User: What surface does this minibinder cover on bacterial small ribosomal subunit protein bS18?

Target: MEEKSNRSARDFRRGRPRRSRRKVCIFCAEHVDHVDYKDLNRLSKLISENGKILPRRMTGTCAGHQRHVTTAIKRARQVALLPYTDA

Starting binder: SATAGLSPAERERFDRMFDMMLDRLYMMLERIDRMINRLRDLGDTDRNDRMIDALERMDDRVNEMINETLDQ

This is the structural model for those sequences.
Amino acid sequence: MEEKSNRSARDFRRGRPRRSRRKVCIFCAEHVDHVDYKDLNRLSKLISENGKILPRRMTGTCAGHQRHVTTAIKRARQVALLPYTDA
Amino acid sequence: SATAGLSPAERERFDRMFDMMLDRLYMMLERIDRMINRLRDLGDTDRNDRMIDALERMDDRVNEMINETLDQ
């Protein structure tokens, strides 16, 4: 009745739940290496109602892609695809 | 802008300073990512959770500084 005679094989299972859930960077998940400034549906989800770039904690964007997001938003503003900030 | 009324040489100096500031801000975001990932690899302790929370608050402040720099 004892299944414990082979105890080492089952101990590697992690029974303890993780305390937090990380957002996944959507650009890393899609394996993209650039951020398209013309993709307004995506960019609009990365800025606030005031037009400011949202914190990475809210978007899940990694540090590397955040730099590219910033560049894409700046470019979209310059060509009037996105509004500038209100302050 | 903050550069209004400056000579061409002074304006170029300010532009370099802003570029260096942005680079340092992105470097800080990369360091924060590495520190959070390392803390998560060490396990779920109350101390590690508190450190991650503090790092996420710092990340928020860095993102705000990036926005302020872009508005220059």
């Amino acid at each position: 009745m004892e299944e414990k005679s082979n105890r080492s094989a089952r101990d590697f299972r992690r029974g303890r739940p993780r305390r937090s859930r990380r957002k996944v960077c959507i650009f890393c998940a899609e394996h993209v290496d650039h951020v398209d400034y013309k993709d307004l549906n995506r960019l609009s989800k990365l800025i606030s109602e005031n037009g400011k770039i949202l914190p990475r904690r809210m978007t899940g964007t990694c540090a590397g892609h955040q730099r590219h997001v910033t560049t894409a938003i700046k470019r979209a503003r310059q060509v009037a695809l996105l509004p500038y900030t209100d302050a | 802008s903050a550069t209004a009324g400056l000579s061409p040489a002074e304006r170029e100096r300010f532009d370099r300073m802003f570029d260096m500031m942005l680079d340092r801000l992105y470097m800080m975001l990369e360091r924060i990512d590495r520190m959070i990932n390392r803390l998560r690899d060490l396990g779920d302790t109350d101390r590690n959770d508190r450190m991650i929370d503090a790092l996420e608050r710092m990340d928020d402040r860095v993102n705000e500084m990036i926005n302020e720099t872009l508005d220059q």

Expert: Two helices of the 72-residue binder lie across a patch of helices and loops rich in arginine and lysine. All structures and outcomes here are computed, and none is confirmed by experiment.

User: What does D49W/D59W do in the first round?

Expert: Binder D49 has no steady partner, while D59 forms a salt bridge with target R56. Predicted binding is reduced. The variant cannot be placed reliably; losing the bridge is a plausible cause, though the two changes are not separated.

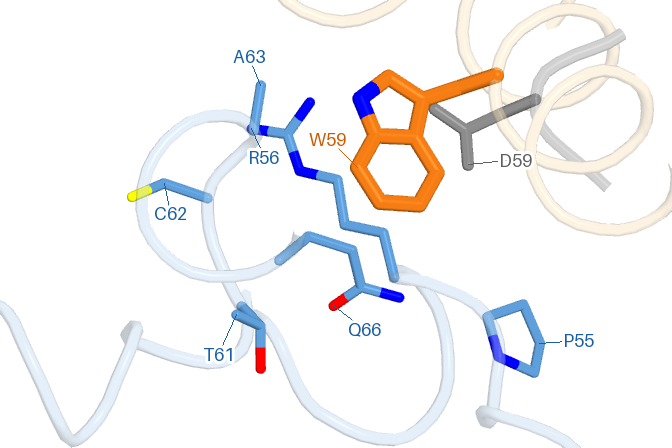
D59W near target R56, with the old side chain gray, the new one orange and target residues blue. The close-ups each come from a single predicted structure, whose polar contacts are dashed; the text counts only contacts that most of the models share.

User: And D33E?

Expert: In the binder's first helix, D33 pairs with target R56 and hydrogen-bonds to the backbone of target A63. The change is predicted to be beneficial, and this variant becomes the working design. Glutamate keeps both interactions and adds packing against target R56, C62 and A63, probably through its extra methylene.

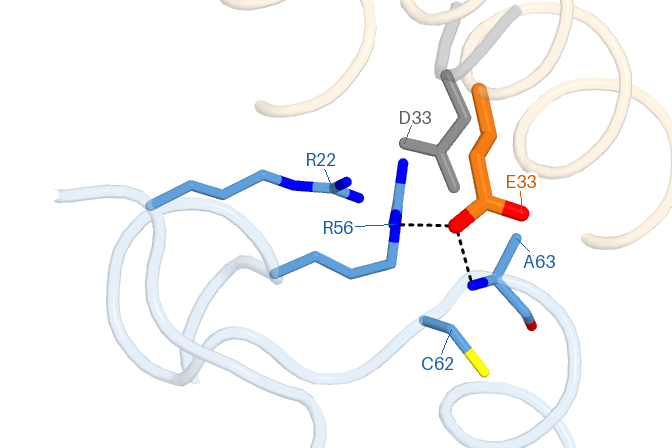
D33E beside target R56, C62 and A63.

User: What about D46Q/L70W?

Expert: In the binder's second helix, D46 forms a salt bridge with target R14, and L70 rests against target T70 and K74. The variant is predicted to bind worse. Tryptophan keeps those neighbours, but glutamine has no lasting contact. The lost charge pair or the bulky ring could be responsible.

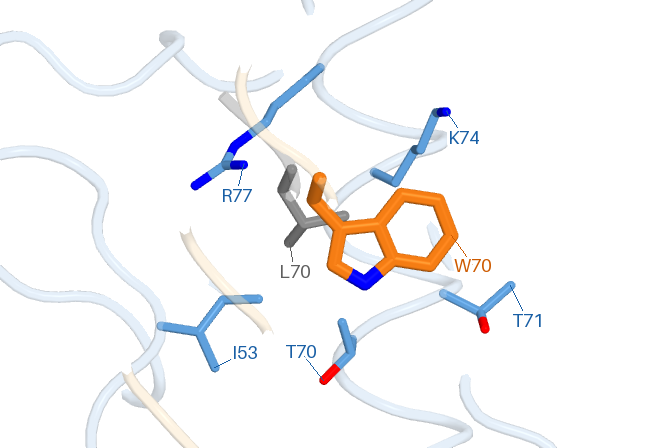
L70W beside target T70 and K74.

User: How does E30Y/E33M fare?

Expert: Both binder glutamates touch target A63, and E33 also holds target R56 and C62. Predicted binding is sharply reduced, and no dependable pose emerges. Methionine's side chain cannot reproduce E33's salt bridge or hydrogen bond, a likely cost, although tyrosine may contribute.

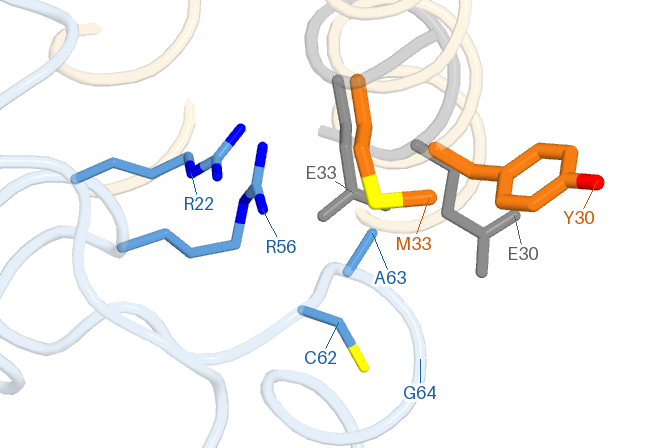
E30Y/E33M near target R56, C62 and A63.

User: What happens with D59Y?

Expert: This replaces only binder D59, a partner of target R56. It is predicted to be very harmful. The binder's placement becomes uncertain, suggesting that a neutral aromatic ring cannot stand in for the carboxylate.

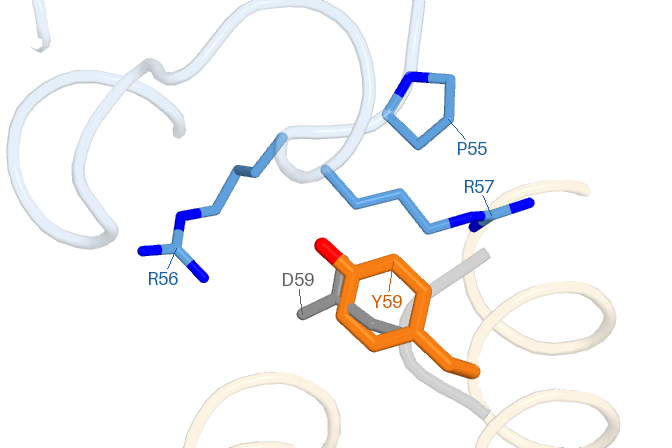
D59Y near target P55, R56 and R57.

User: And F18S/I36Q?

Expert: Neither of these residues in the binder's first helix contacts the target consistently. The pair is predicted to improve binding and joins the working design. Binder S18 still has no partner, Q36 grazes target R56, and binder R40 gains packing against target R22. These modest contacts do not clearly explain the gain.

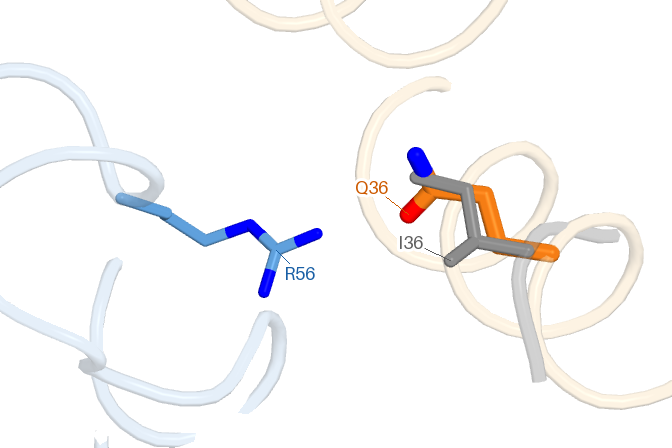
I36Q beside target R56.

User: What does D44Q do?

Expert: Binder D44, in a loop, makes a salt bridge with target R19. Predicted binding is essentially unchanged, so D44 stays. Glutamine only brushes target R18, while binder D46 gains a bridge to that arginine, perhaps compensating.

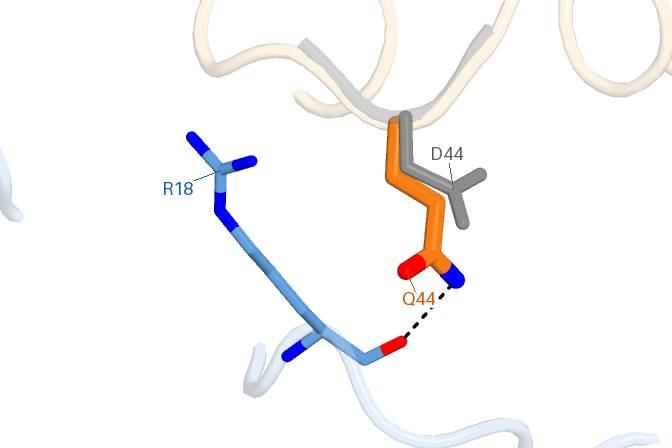
D44Q near target R18, with the old binder laid onto the new pose.

User: How about N67I?

Expert: Binder N67 lies against target K52 and I53, hydrogen-bonding to the latter's backbone. The change is predicted to impair binding severely. No trustworthy pose results, plausibly because isoleucine's branched hydrocarbon cannot make that bond.

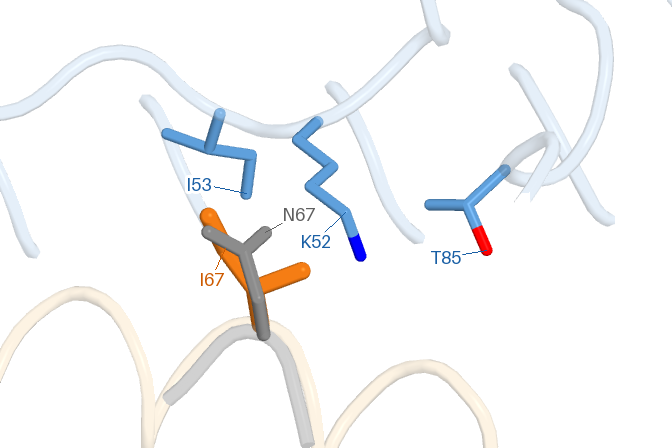
N67I laid onto the earlier design's pose, near target K52 and I53.

User: And N67L/L70D?

Expert: This exchanges the same asparagine, along with the binder leucine lying against target T70 and K74. The variant is predicted to bind far worse, with no settled placement. Leucine also lacks the amide, and aspartate puts charge at a packing position, so both may hurt.

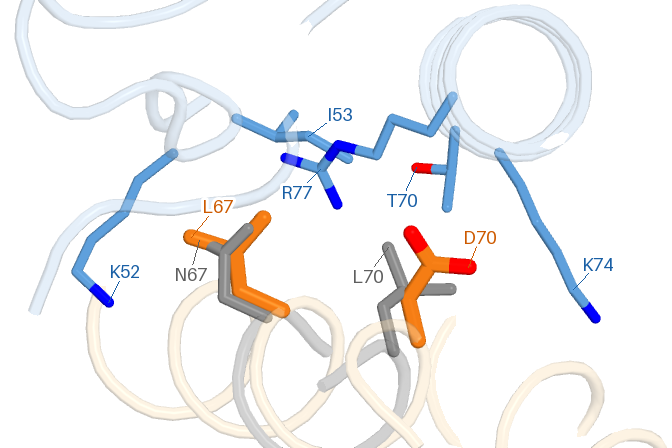
N67L/L70D laid onto the earlier design's pose, near target I53, T70 and K74.

User: What comes of D59L?

Expert: Binder D59 again gives up its pairing with target R56. Predicted binding is greatly reduced. Leucine hardly reaches the arginine, and the binder shifts: its D15 gains a backbone hydrogen bond with target K74, but its E33 loses target A63. Since leucine is much nearer aspartate's size than the aromatics are, missing charge seems the common problem.

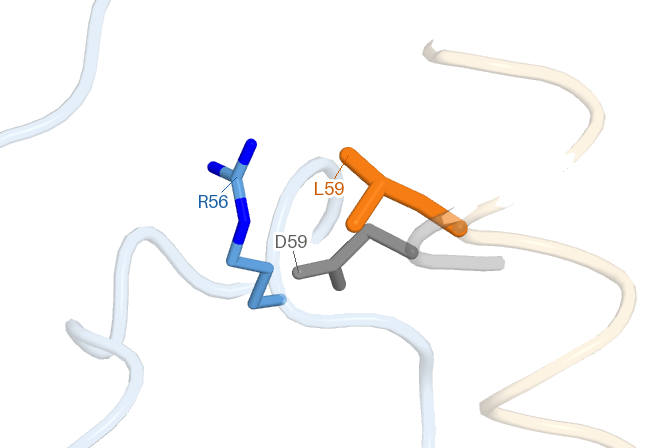
D59L beside target R56.

User: What about D44Q/N63F?

Expert: Binder D44 pairs with target R19. Binder N63 touches target P55 and hydrogen-bonds to target Q66 and the I53 backbone. Together the changes are predicted to be deleterious. Glutamine skims target R18; phenylalanine packs along target I53 through R56 and Q66 without hydrogen bonds, and binder L70 loses target T70. Because D44Q alone is about neutral, N63F is the likelier cause.

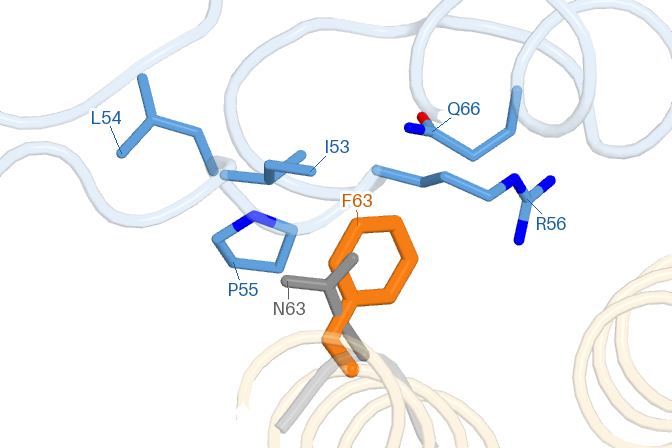
N63F among target I53, L54, P55, R56 and Q66.

User: How does Q36Y/D71S compare?

Expert: Binder Q36 grazes target R56, and binder D71 hydrogen-bonds to target T85. This round's variant is predicted to bind worse. Tyrosine makes only glancing contact with target R22, as does serine with T85. Losing a hydrogen-bonding acid near target K52 and R77 may matter, but neither change is isolated.

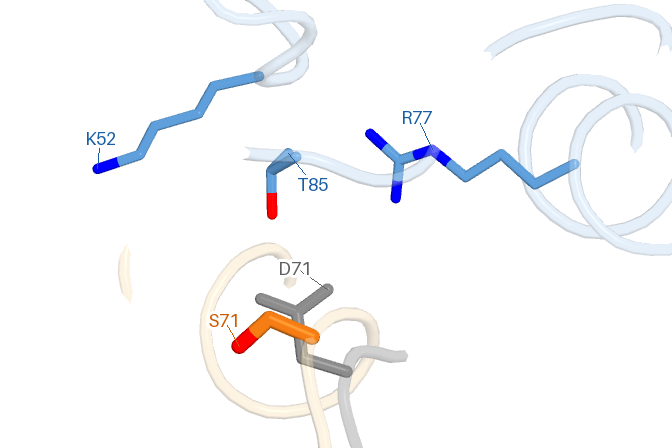
D71S near target K52, R77 and T85.

User: And N63H?

Expert: Binder N63 links target Q66 and the I53 backbone. Histidine is predicted to be strongly deleterious. It bonds to the backbone of target I53 and L54 but not to Q66, which also loses its contact with binder L29. As phenylalanine lacks the Q66 bond too, that link may be important.

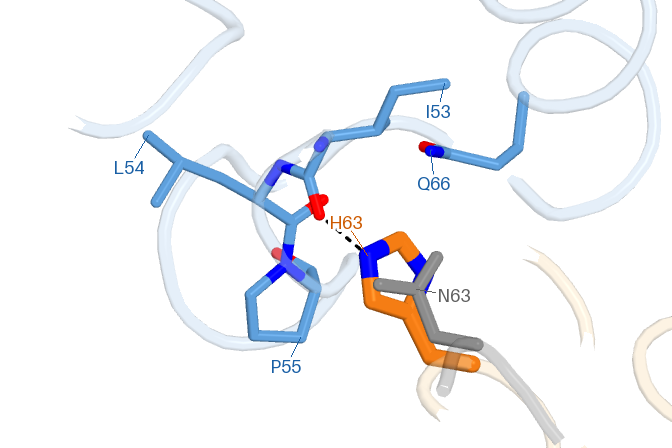
N63H among target I53, L54, P55 and Q66.

User: What does D23N/Y26S do?

Expert: Binder D23 forms a salt bridge with target R67, and binder Y26 leans on target R67 and T70. Predicted binding is improved, and both changes enter the working design. Asparagine hydrogen-bonds to R67, serine touches it, and binder E30 gains a bridge to it. Binder L22 and I66 now meet target T70. Removing the large ring may let these neighbours settle closer, though neither change can be credited alone.

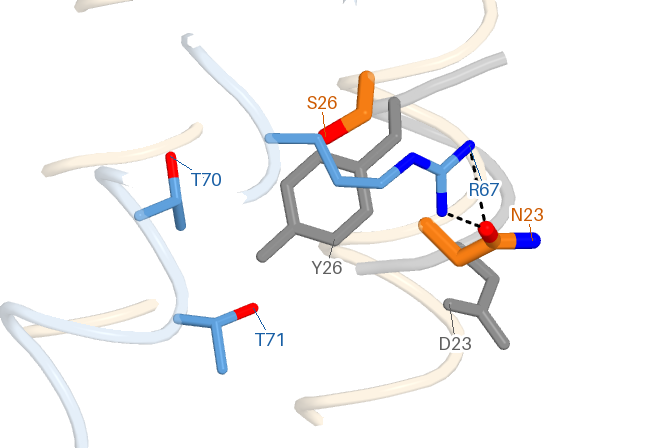
D23N/Y26S beside target R67, T70 and T71.

User: How about D49L/L70M?

Expert: Binder D49 brushes target R16, while binder L70 sits against target I53, T70 and K74. The pair is predicted to be roughly neutral and is not kept. Binder L49 has no steady contact, M70 meets target T70, I73 and K74, and binder E30 loses its bridge to target R67. Flexible, nonpolar methionine seems to do much of leucine's job.

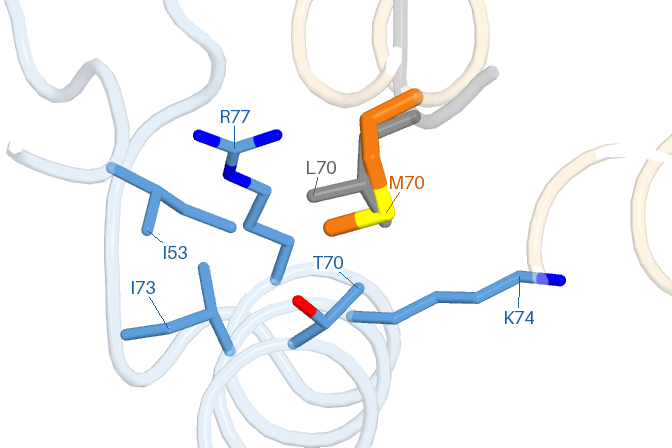
L70M near target T70, I73 and K74.

User: And S26R/D46S?

Expert: Binder S26 contacts target R67, and binder D46 just reaches target D11. Predicted binding is drastically reduced. The new serine has no stable partner, and the new arginine sits against R67, positive beside positive. The binder shifts, its N23 and E30 lose their bonds to R67, and its L22 leaves target T70. Repulsion is the likely reason, although D46S may contribute.

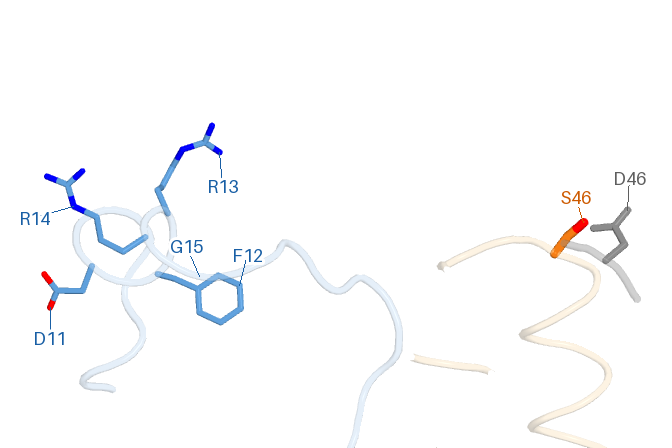
D46S near target D11, R13 and R14.

User: Which design comes out best overall?

Expert: The one carrying F18S/D23N/Y26S/D33E/I36Q, which has a confidently modelled interface and is predicted to bind far better than the start.

Final binder: SATAGLSPAERERFDRMSDMMLNRLSMMLERIERMQNRLRDLGDTDRNDRMIDALERMDDRVNEMINETLDQ

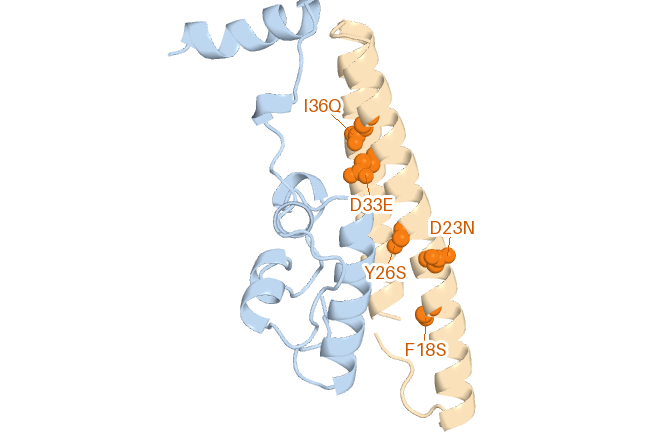
The final complex, with the target pale blue, the binder pale orange and side chains that differ from the start as orange spheres.

User: So what does this target want from a binder?

Expert: The predictions favor acids facing its basic side chains, above all binder E33 and D59 around target R56, with glutamate preferred to aspartate at 33. Binder D19, E30 and D60 pair with target K74, R67 and R57 respectively, and binder D71 with target K52 and R77, though no round isolates these.

They also favor asparagines at binder 63 and 67, whose amides bond to the backbone of the target's I53 loop, and leucine or methionine at binder 70. Near target R67, the favored combination is binder N23 with a small residue at 26, alongside nonpolar L22 and I66 against target T70.

The predictions argue against removing the acids around target R56, trading those two asparagines for hydrophobic or ring-bearing side chains, and placing positive charge against target R67.